Side-chain replacements in a minibinder against Endonuclease III

The site on Endonuclease III, a DNA repair enzyme, poses a problem of mixed chemistry. Arginine and lysine side chains lie among glycine-rich loops and exposed aromatic rings, so a binder has to bury nonpolar surface while compensating the charged and polar groups that it strips of water.

Target sequence: MLQLPRRERGRRRLPQEAEAALQPLTVAKPHGRESQAKRAARARTVLAGLRHEYPQAECALLHRDPLQLLVATILSAQCTDERVNMVTPPLFRKYPDAAAFATADFAELGEVIHSTGFFNAKARHIIGACKAIIERHAGEVPRTLDALVALPGVGRKTASVVLGVAWGLVEGVVVDTHVHRLTRRLGLSHGNGPEAVERDLMALLPQGDWIEWSDRLIWHGRRVCDARRPRCSACFAEGICPQVDVTRRAQV

Starting binder, 66 residues: MRYLTKEEVEREARRVYRENPRLRPLLEDFLEEVIFDPDFSENGEYTPEDVRNMVESYARYRFGIR

Predicted starting complex, target first:
């Protein structure tokens, strides 16, 4: 999970695309009557606002091949891309391929990546994932979601990032508890469970936006739209959000 | 070496937070953002020491706690 820079109070709150999409969309109560086109327009407006609030839009992780991307993505958990990018150039000179990582000394690797945090777990995951790549994938990072998530320390989000960035392969929208909650509150899905919500989001968003949607919604869910008392008065989308199932709101 | 299941990682994290009352306000955020994150690997090969490191690192990430 990437740490995004906080957008300081600036000259504008929403980008021009988001302002244009603030036309009076029907909000709130009769969810079943809203057209798919209106939901899609709201989703585009929300994404534009998310881009403005959390401007890191592209994979900023330095890498030269899919293995380096996998390692950098593991390191990026609870860490900024800037911190990861400070660590990885010397890291990749010391460990140039999967075989080097697979035989790395655990304590030594942990020291090299120490500043990224979670470094014991990350070192173990990198070594274990690279061992699995050598033993089961002929030294090449696998190109399917199922094979990637079978690697130690690689979850669905990490696997999706690697597939999308390295090969343009995007298989779905990652729906965690934040994405589920916010997508429902925004009136963009009423599906039960992650798979139903994922299908609804895939129908609303262009494939090129699926990873970005999840990443930015997770940040927004942590900072503004939390589970218990969302800070709707501080939310860029307050004017277009139907606030589905929101019964209590935090004061700013 | 024995690796913890996801349930055992959660239990260990709760134990570490009980031992460190100053960090207690972070427990629910840690559980939601780290353990209950769909990116949390069931094959992560976590040890009890890894869990302690994760709790300490999360505190530094959130508050700059040393």
């Amino acid at each position: 999970m990437l740490q995004l820079p906080r957008r300081e109070r600036g000259r504008r709150r929403l980008p021009q695309e988001a302002e244009a999409a603030l036309q009076p969309l029907t909000v709130a109560k009769p969810h079943g009557r809203e057209s798919q086109a209106k939901r899609a327009a709201r989703a585009r407006t929300v994404l534009a606002g998310l881009r403005h609030e959390y401007p890191q839009a592209e994979c900023a992780l330095l890498h030269r091949d899919p293995l380096q991307l996998l390692v950098a993505t593991i390191l990026s958990a609870q860490c900024t891309d800037e911190r990861v990018n400070m660590v990885t150039p010397p890291l990749f000179r010391k460990y140039p391929d999967a075989a080097a990582f697979a035989t790395a000394d655990f304590a030594e690797l942990g020291e090299v990546i120490h500043s990224t945090g979670f470094f014991n777990a990350k070192a173990r995951h990198i070594i274990g994932a690279c061992k699995a790549i050598i033993e089961r994938h002929a030294g090449e990072v696998p190109r399917t979601l199922d094979a990637l998530v079978a690697l130690p320390g690689v979850g669905r989000k990490t696997a999706s990032v690697v597939l999308g960035v390295a090969w343009g392969l995007v298989e779905g929208v990652v729906v965690d508890t934040h994405v589920h909650r916010l997508t429902r509150r925004l009136g963009l899905s009423h599906g039960n469970g992650p798979e139903a919500v994922e299908r609804d989001l895939m129908a609303l968003l262009p494939q090129g936006d699926w990873i970005e949607w999840s990443d930015r919604l997770i940040w927004h869910g942590r900072r503004v739209c939390d589970a218990r008392r969302p800070r709707c008065s501080a939310c860029f989308a307050e004017g277009i959000c139907p606030q589905v199932d929101v019964t209590r709101r935090a004061q700013v | 070496m024995r690796y913890l299941t996801k349930e055992e990682v959660e239990r260990e994290a709760r134990r570490v937070y009980r031992e460190n009352p100053r960090l207690r306000p972070l427990l629910e955020d840690f559980l939601e953002e780290v353990i209950f994150d769909p990116d949390f690997s069931e094959n992560g090969e976590y040890t009890p020491e890894d869990v302690r490191n994760m709790v300490e690192s999360y505190a530094r990430y959130r508050f700059g706690i040393r």

All structures and effects on binding described here are computed predictions, and none is measured. Each variant is made from the best design so far and compared with it. Residues numbered up to 66 belong to the binder, and higher numbers to the target.

With aspartate in place of Glu45 and glutamate in place of Tyr58, the modelled interaction gets much weaker. In the starting design, Glu45 lies against target Arg124 and Pro152, and Tyr58 against Gln78 and Phe118. The variant has no reliable pose. A shorter reach at 45 or a charge beside the phenyl ring could be responsible, but the two cannot be separated.

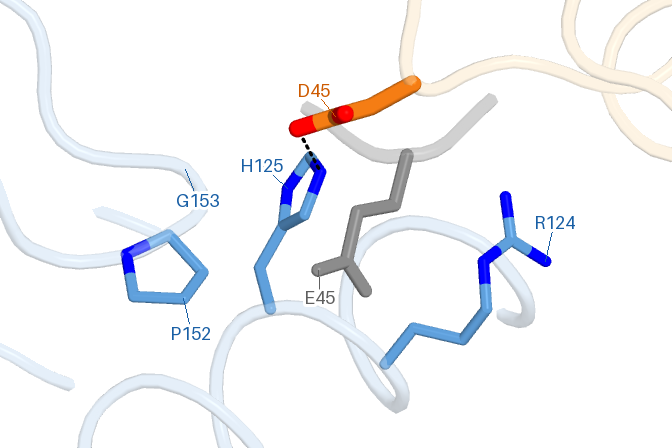
Aspartate in place of Glu45 near target Arg124, His125 and Pro152, with the old side chain gray, the new one orange and target residues blue. The close-ups each come from a single predicted structure, whose polar contacts are dashed; some don't hold up in repeat predictions, and the text doesn't count them.

Tryptophan in place of Tyr46 weakens the modelled interaction. The tyrosine rests on target Ala121 and His125, whereas the variant cannot be placed with confidence. The larger indole may fit poorly against this helix.

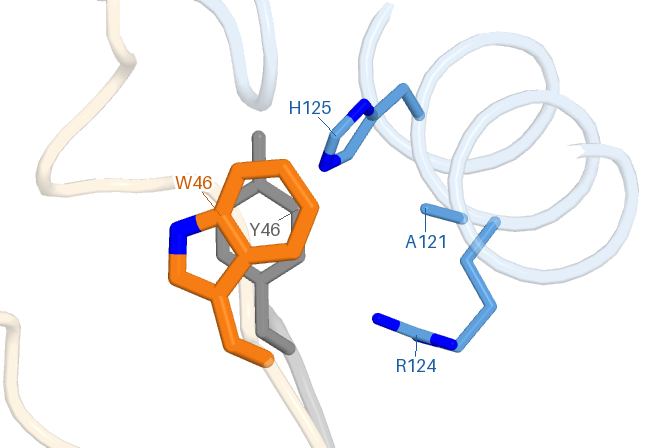
Tryptophan in place of Tyr46, with target Ala121, Arg124 and His125.

Serine in place of Gly44 leaves the modelled interaction about the same, and the starting design is retained. The glycine backbone hydrogen-bonds to target His125. Serine only grazes that residue, but the backbone of Glu45 picks up a bond to it, which may offset the loss.

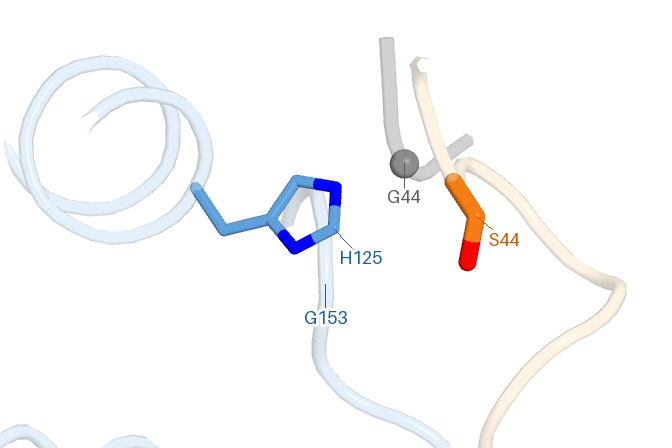
Serine in place of Gly44, with target His125 and Gly153.

With isoleucine in place of Glu45, the modelled interaction gets stronger, and this becomes the best design so far. Isoleucine keeps the packing against target Arg124 and Pro152 and extends it to His125, while its backbone hydrogen bond moves from Arg124 to His125. Binder Asn43 gains contact with Ala150, although Asp39 loses a bond to the Gly155 backbone. A branched hydrocarbon probably suits the surface formed by the proline and histidine rings and the arginine stem.

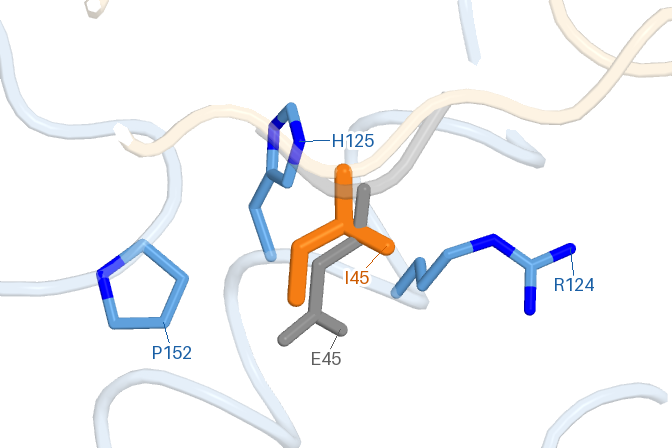
Isoleucine in place of Glu45, with target Arg124, His125 and Pro152.

Tyrosine in place of Asn43, together with arginine in place of Ser57, makes the modelled interaction far weaker. Asn43 hydrogen-bonds to the backbone of target Val149, and Ser57 to that of Phe118 while lying against Gly117. No dependable pose emerges for the variant. Either bulky side chain might obstruct a close approach to the target backbone.

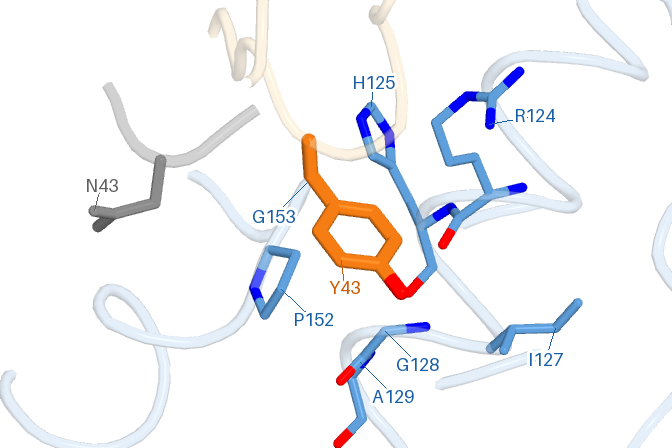
Tyrosine in place of Asn43, overlaid on the earlier design's pose, with target Arg124, His125, Gly128 and Pro152.

Glutamine in place of Phe30 gives a much weaker modelled interaction. The phenylalanine only brushes target Phe118, and the variant's placement is uncertain, so direct contacts explain little. The ring may instead support the binder's own fold.

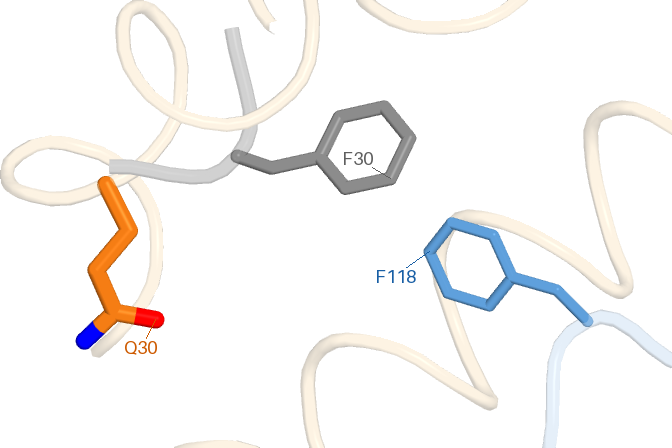
Glutamine in place of Phe30, overlaid on the earlier design's pose, with target Phe118.

With tryptophan in place of Asp39, the modelled interaction gets weaker. The aspartate hydrogen-bonds to the backbone of target Arg156, Lys157 and Thr158 and to the Thr158 side chain. Tryptophan lies against Ala77 and Phe118 instead, and binder Pro38 gains a backbone bond to Arg156 while leaving Pro194. A carboxylate suits the free amide groups at the start of a helix, and the new contacts apparently do not make up for its loss.

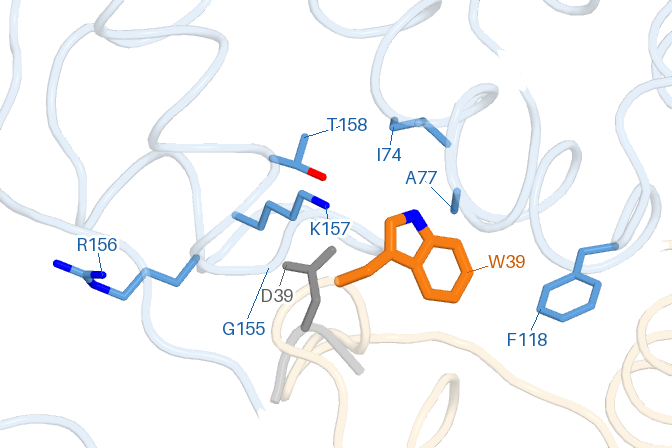
Tryptophan in place of Asp39, with target Ala77, Phe118 and Gly155 through Thr158.

Glycine in place of Asp50 greatly weakens the modelled interaction. Asp50 forms a salt bridge with target Arg124 and touches Asn120, while the variant has no trustworthy pose. Glycine removes the charge and may also loosen the binder's third helix.

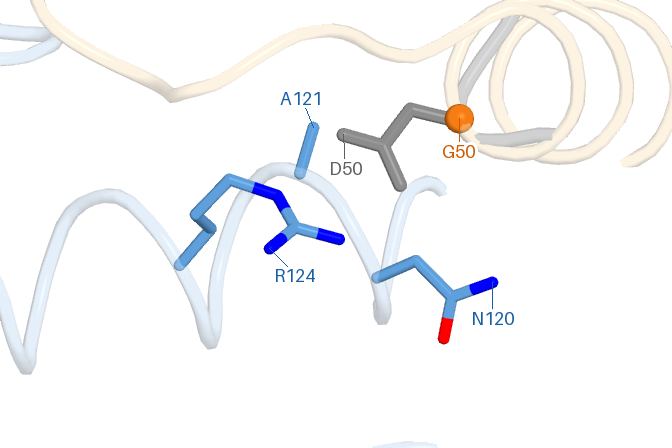
Glycine in place of Asp50, overlaid on the earlier design's pose, with target Asn120, Ala121 and Arg124.

For methionine in place of Asn43, the modelled interaction is much weaker. Asparagine's contacts with target Val149 and Ala150 give way to packing on Gly153 and Gly155 and a backbone bond to Gly153. Meanwhile Asp39 loses its bond to the Thr158 side chain, Ser41 its contact with Gly153, and Ile45 its contact with Pro152. The short polar asparagine seems to help position the whole binder loop.

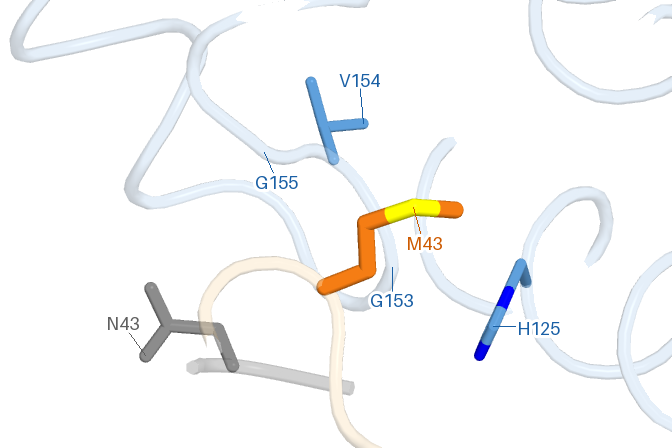
Methionine in place of Asn43, with the old binder overlaid on the new pose, near target His125 and Gly153 through Gly155.

With arginine in place of Tyr46 and phenylalanine in place of Ser57, the modelled interaction gets far weaker. Tyr46 covers target Ala121 and His125, and Ser57 sits close against Gly117 and Phe118, but the variant's position is unreliable. Positive charge near Arg124 and crowding at Gly117 are both plausible causes.

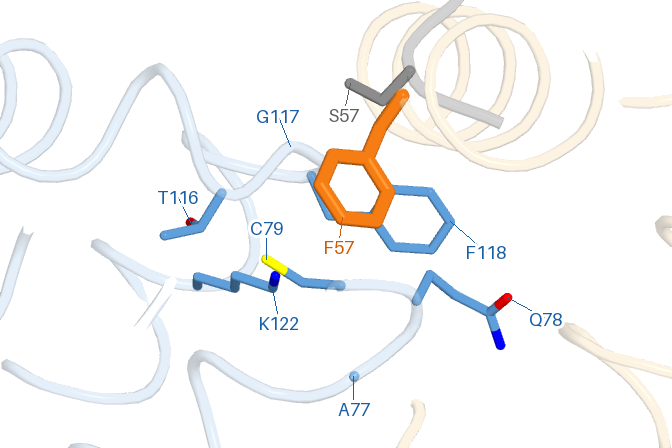
Phenylalanine in place of Ser57, overlaid on the earlier design's pose, with target Gln78, Thr116, Gly117 and Phe118.

Aspartate in place of Glu33, together with methionine in place of Tyr61, makes the modelled interaction stronger, and both replacements are carried forward. Glu33 hardly reaches target Gln78, whereas Asp33 forms a backbone hydrogen bond to it. Position 61 shifts from Gln78 and Cys79 to Thr116 and Gly117, and binder Asp50 gains contact with Ala121. The shorter acid or the flexible thioether may let the helices settle better, but neither can be credited alone.

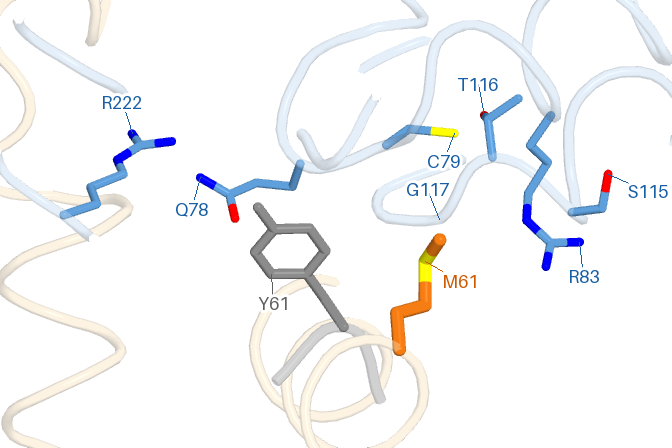
Methionine in place of Tyr61, with target Gln78, Cys79, Thr116 and Gly117.

Isoleucine in place of Tyr58 weakens the modelled interaction. Tyrosine lies against target Phe118, and isoleucine touches both Phe118 and Gln78, so lost contacts do not explain the result. An aromatic ring may be the better partner for Phe118.

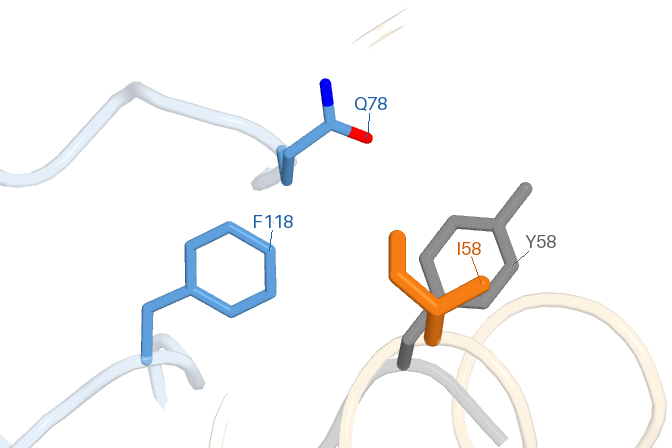
Isoleucine in place of Tyr58, with target Gln78 and Phe118.

With leucine in place of Gly44, the modelled interaction gets much weaker. Glycine only skims target His125 and Gly153. Leucine packs against both, but binder Ser41 loses contact with Val154, which suggests that the added bulk displaces the loop.

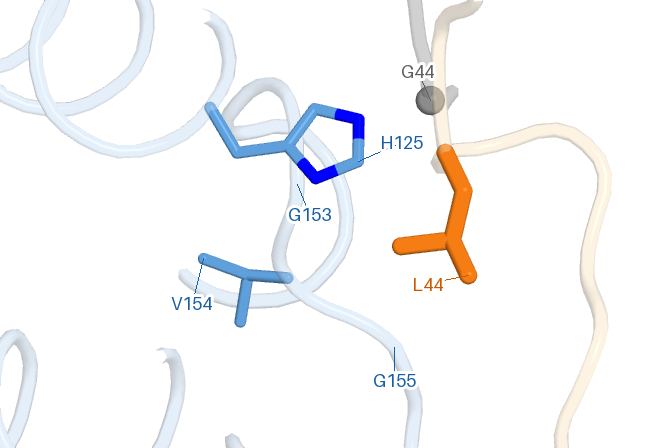
Leucine in place of Gly44, with target His125, Gly153 and Val154.

Glutamine in place of Tyr3 leaves the modelled interaction far weaker. The tyrosine leans on target Arg124, and no convincing pose is found without it. An aromatic face may support the arginine in a way that a flexible amide cannot.

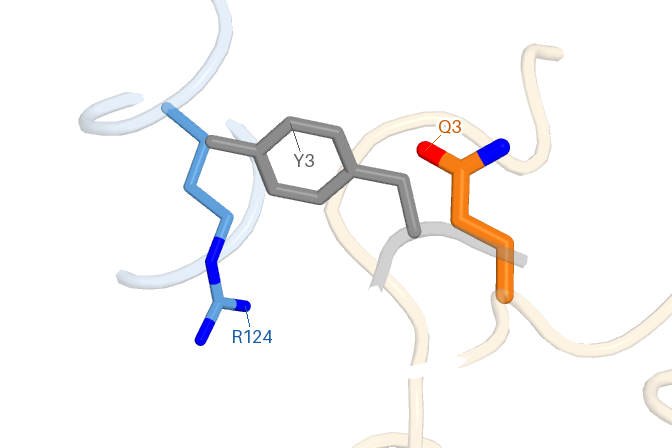
Glutamine in place of Tyr3, with target Arg124.

With glutamate in place of Ile45, restoring the starting residue, the modelled interaction gets weaker. Contacts with target Arg124 and Pro152 persist, but the packing and backbone bond to His125 disappear, as does the bond from binder Asp39 to the Arg156 backbone. This supports a preference for a nonpolar side chain here.

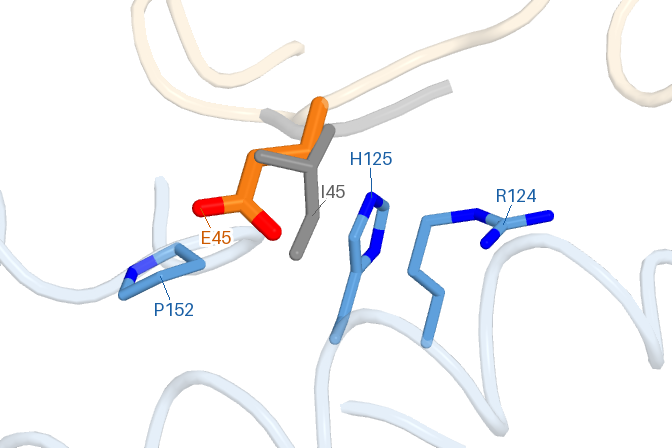
Glutamate in place of Ile45, with target Arg124, His125 and Pro152.

Tyrosine in place of Gly44 greatly weakens the modelled interaction. Where glycine makes little contact, the ring meets target His125, Gly153 and Val154, and binder Asn43 gains a backbone bond to Gly153. Ser41, however, parts from both Gly153 and Val154. Since serine is tolerated and leucine is not, size appears to be the limit.

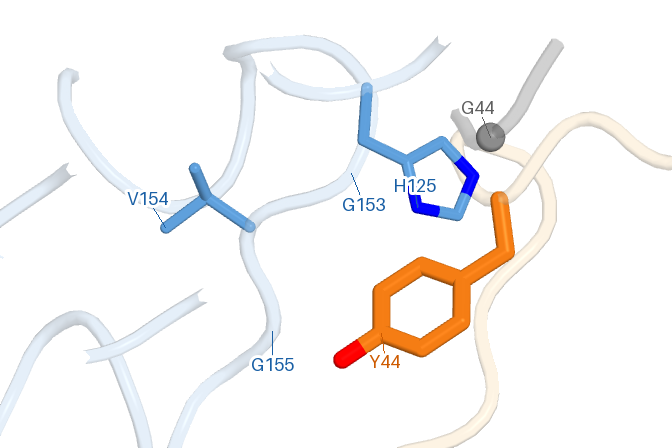
Tyrosine in place of Gly44, with target His125, Gly153 and Val154.

For threonine in place of Ser41, the modelled interaction is stronger, and the replacement is kept. Serine lies against target Gly153 and Val154, whereas threonine only grazes Val154 and Gly155. Elsewhere, binder Asp37 gains a salt bridge with Lys157 and Pro38 reaches Val174, although Asp39 loses its bond to the Arg156 backbone. The added methyl group may act indirectly, by adjusting the loop.

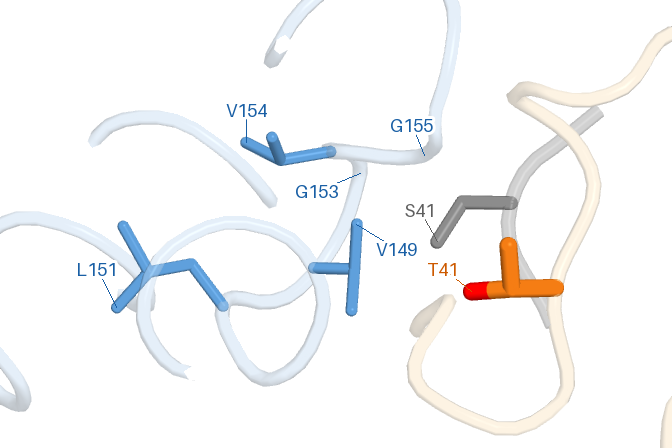
Threonine in place of Ser41, with target Gly153, Val154 and Gly155.

The best design overall carries Asp33, Thr41, Ile45 and Met61. Its modelled interaction is far stronger than that of the starting design, and its interface is predicted with confidence.

Final binder: MRYLTKEEVEREARRVYRENPRLRPLLEDFLEDVIFDPDFTENGIYTPEDVRNMVESYARMRFGIR

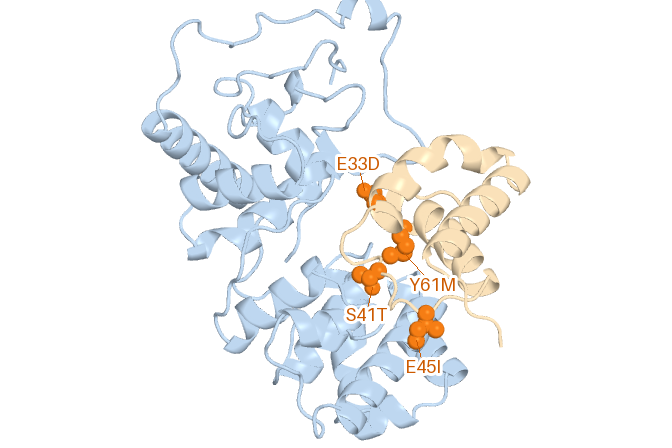
The final complex, with the target pale blue, the binder pale orange and the side chains that differ from the start as orange spheres.

The predictions favor a binder that meets this target's basic residues with acids. In the final design, Glu32 pairs with Arg181, Asp33 with Arg222, Asp37 with Lys157 and Asp50 with Arg124, while Asp39 caps the start of the helix bearing Lys157 and Thr158. Nonpolar packing comes from Val34, Met54 and an aromatic Tyr58 around target Phe118, and from Ile45 and Tyr46 beside His125. Compact residues are favored along the target backbone: threonine at 41, asparagine at 43, glycine or serine at 44, and probably serine at 57. Asp33 and Met61 are supported only as a pair. The predictions argue against bulk at 39, 43 or 44, an acid at 45, a larger ring at 46, glycine at 50, and loss of the aromatic rings at 3, 30 and 58.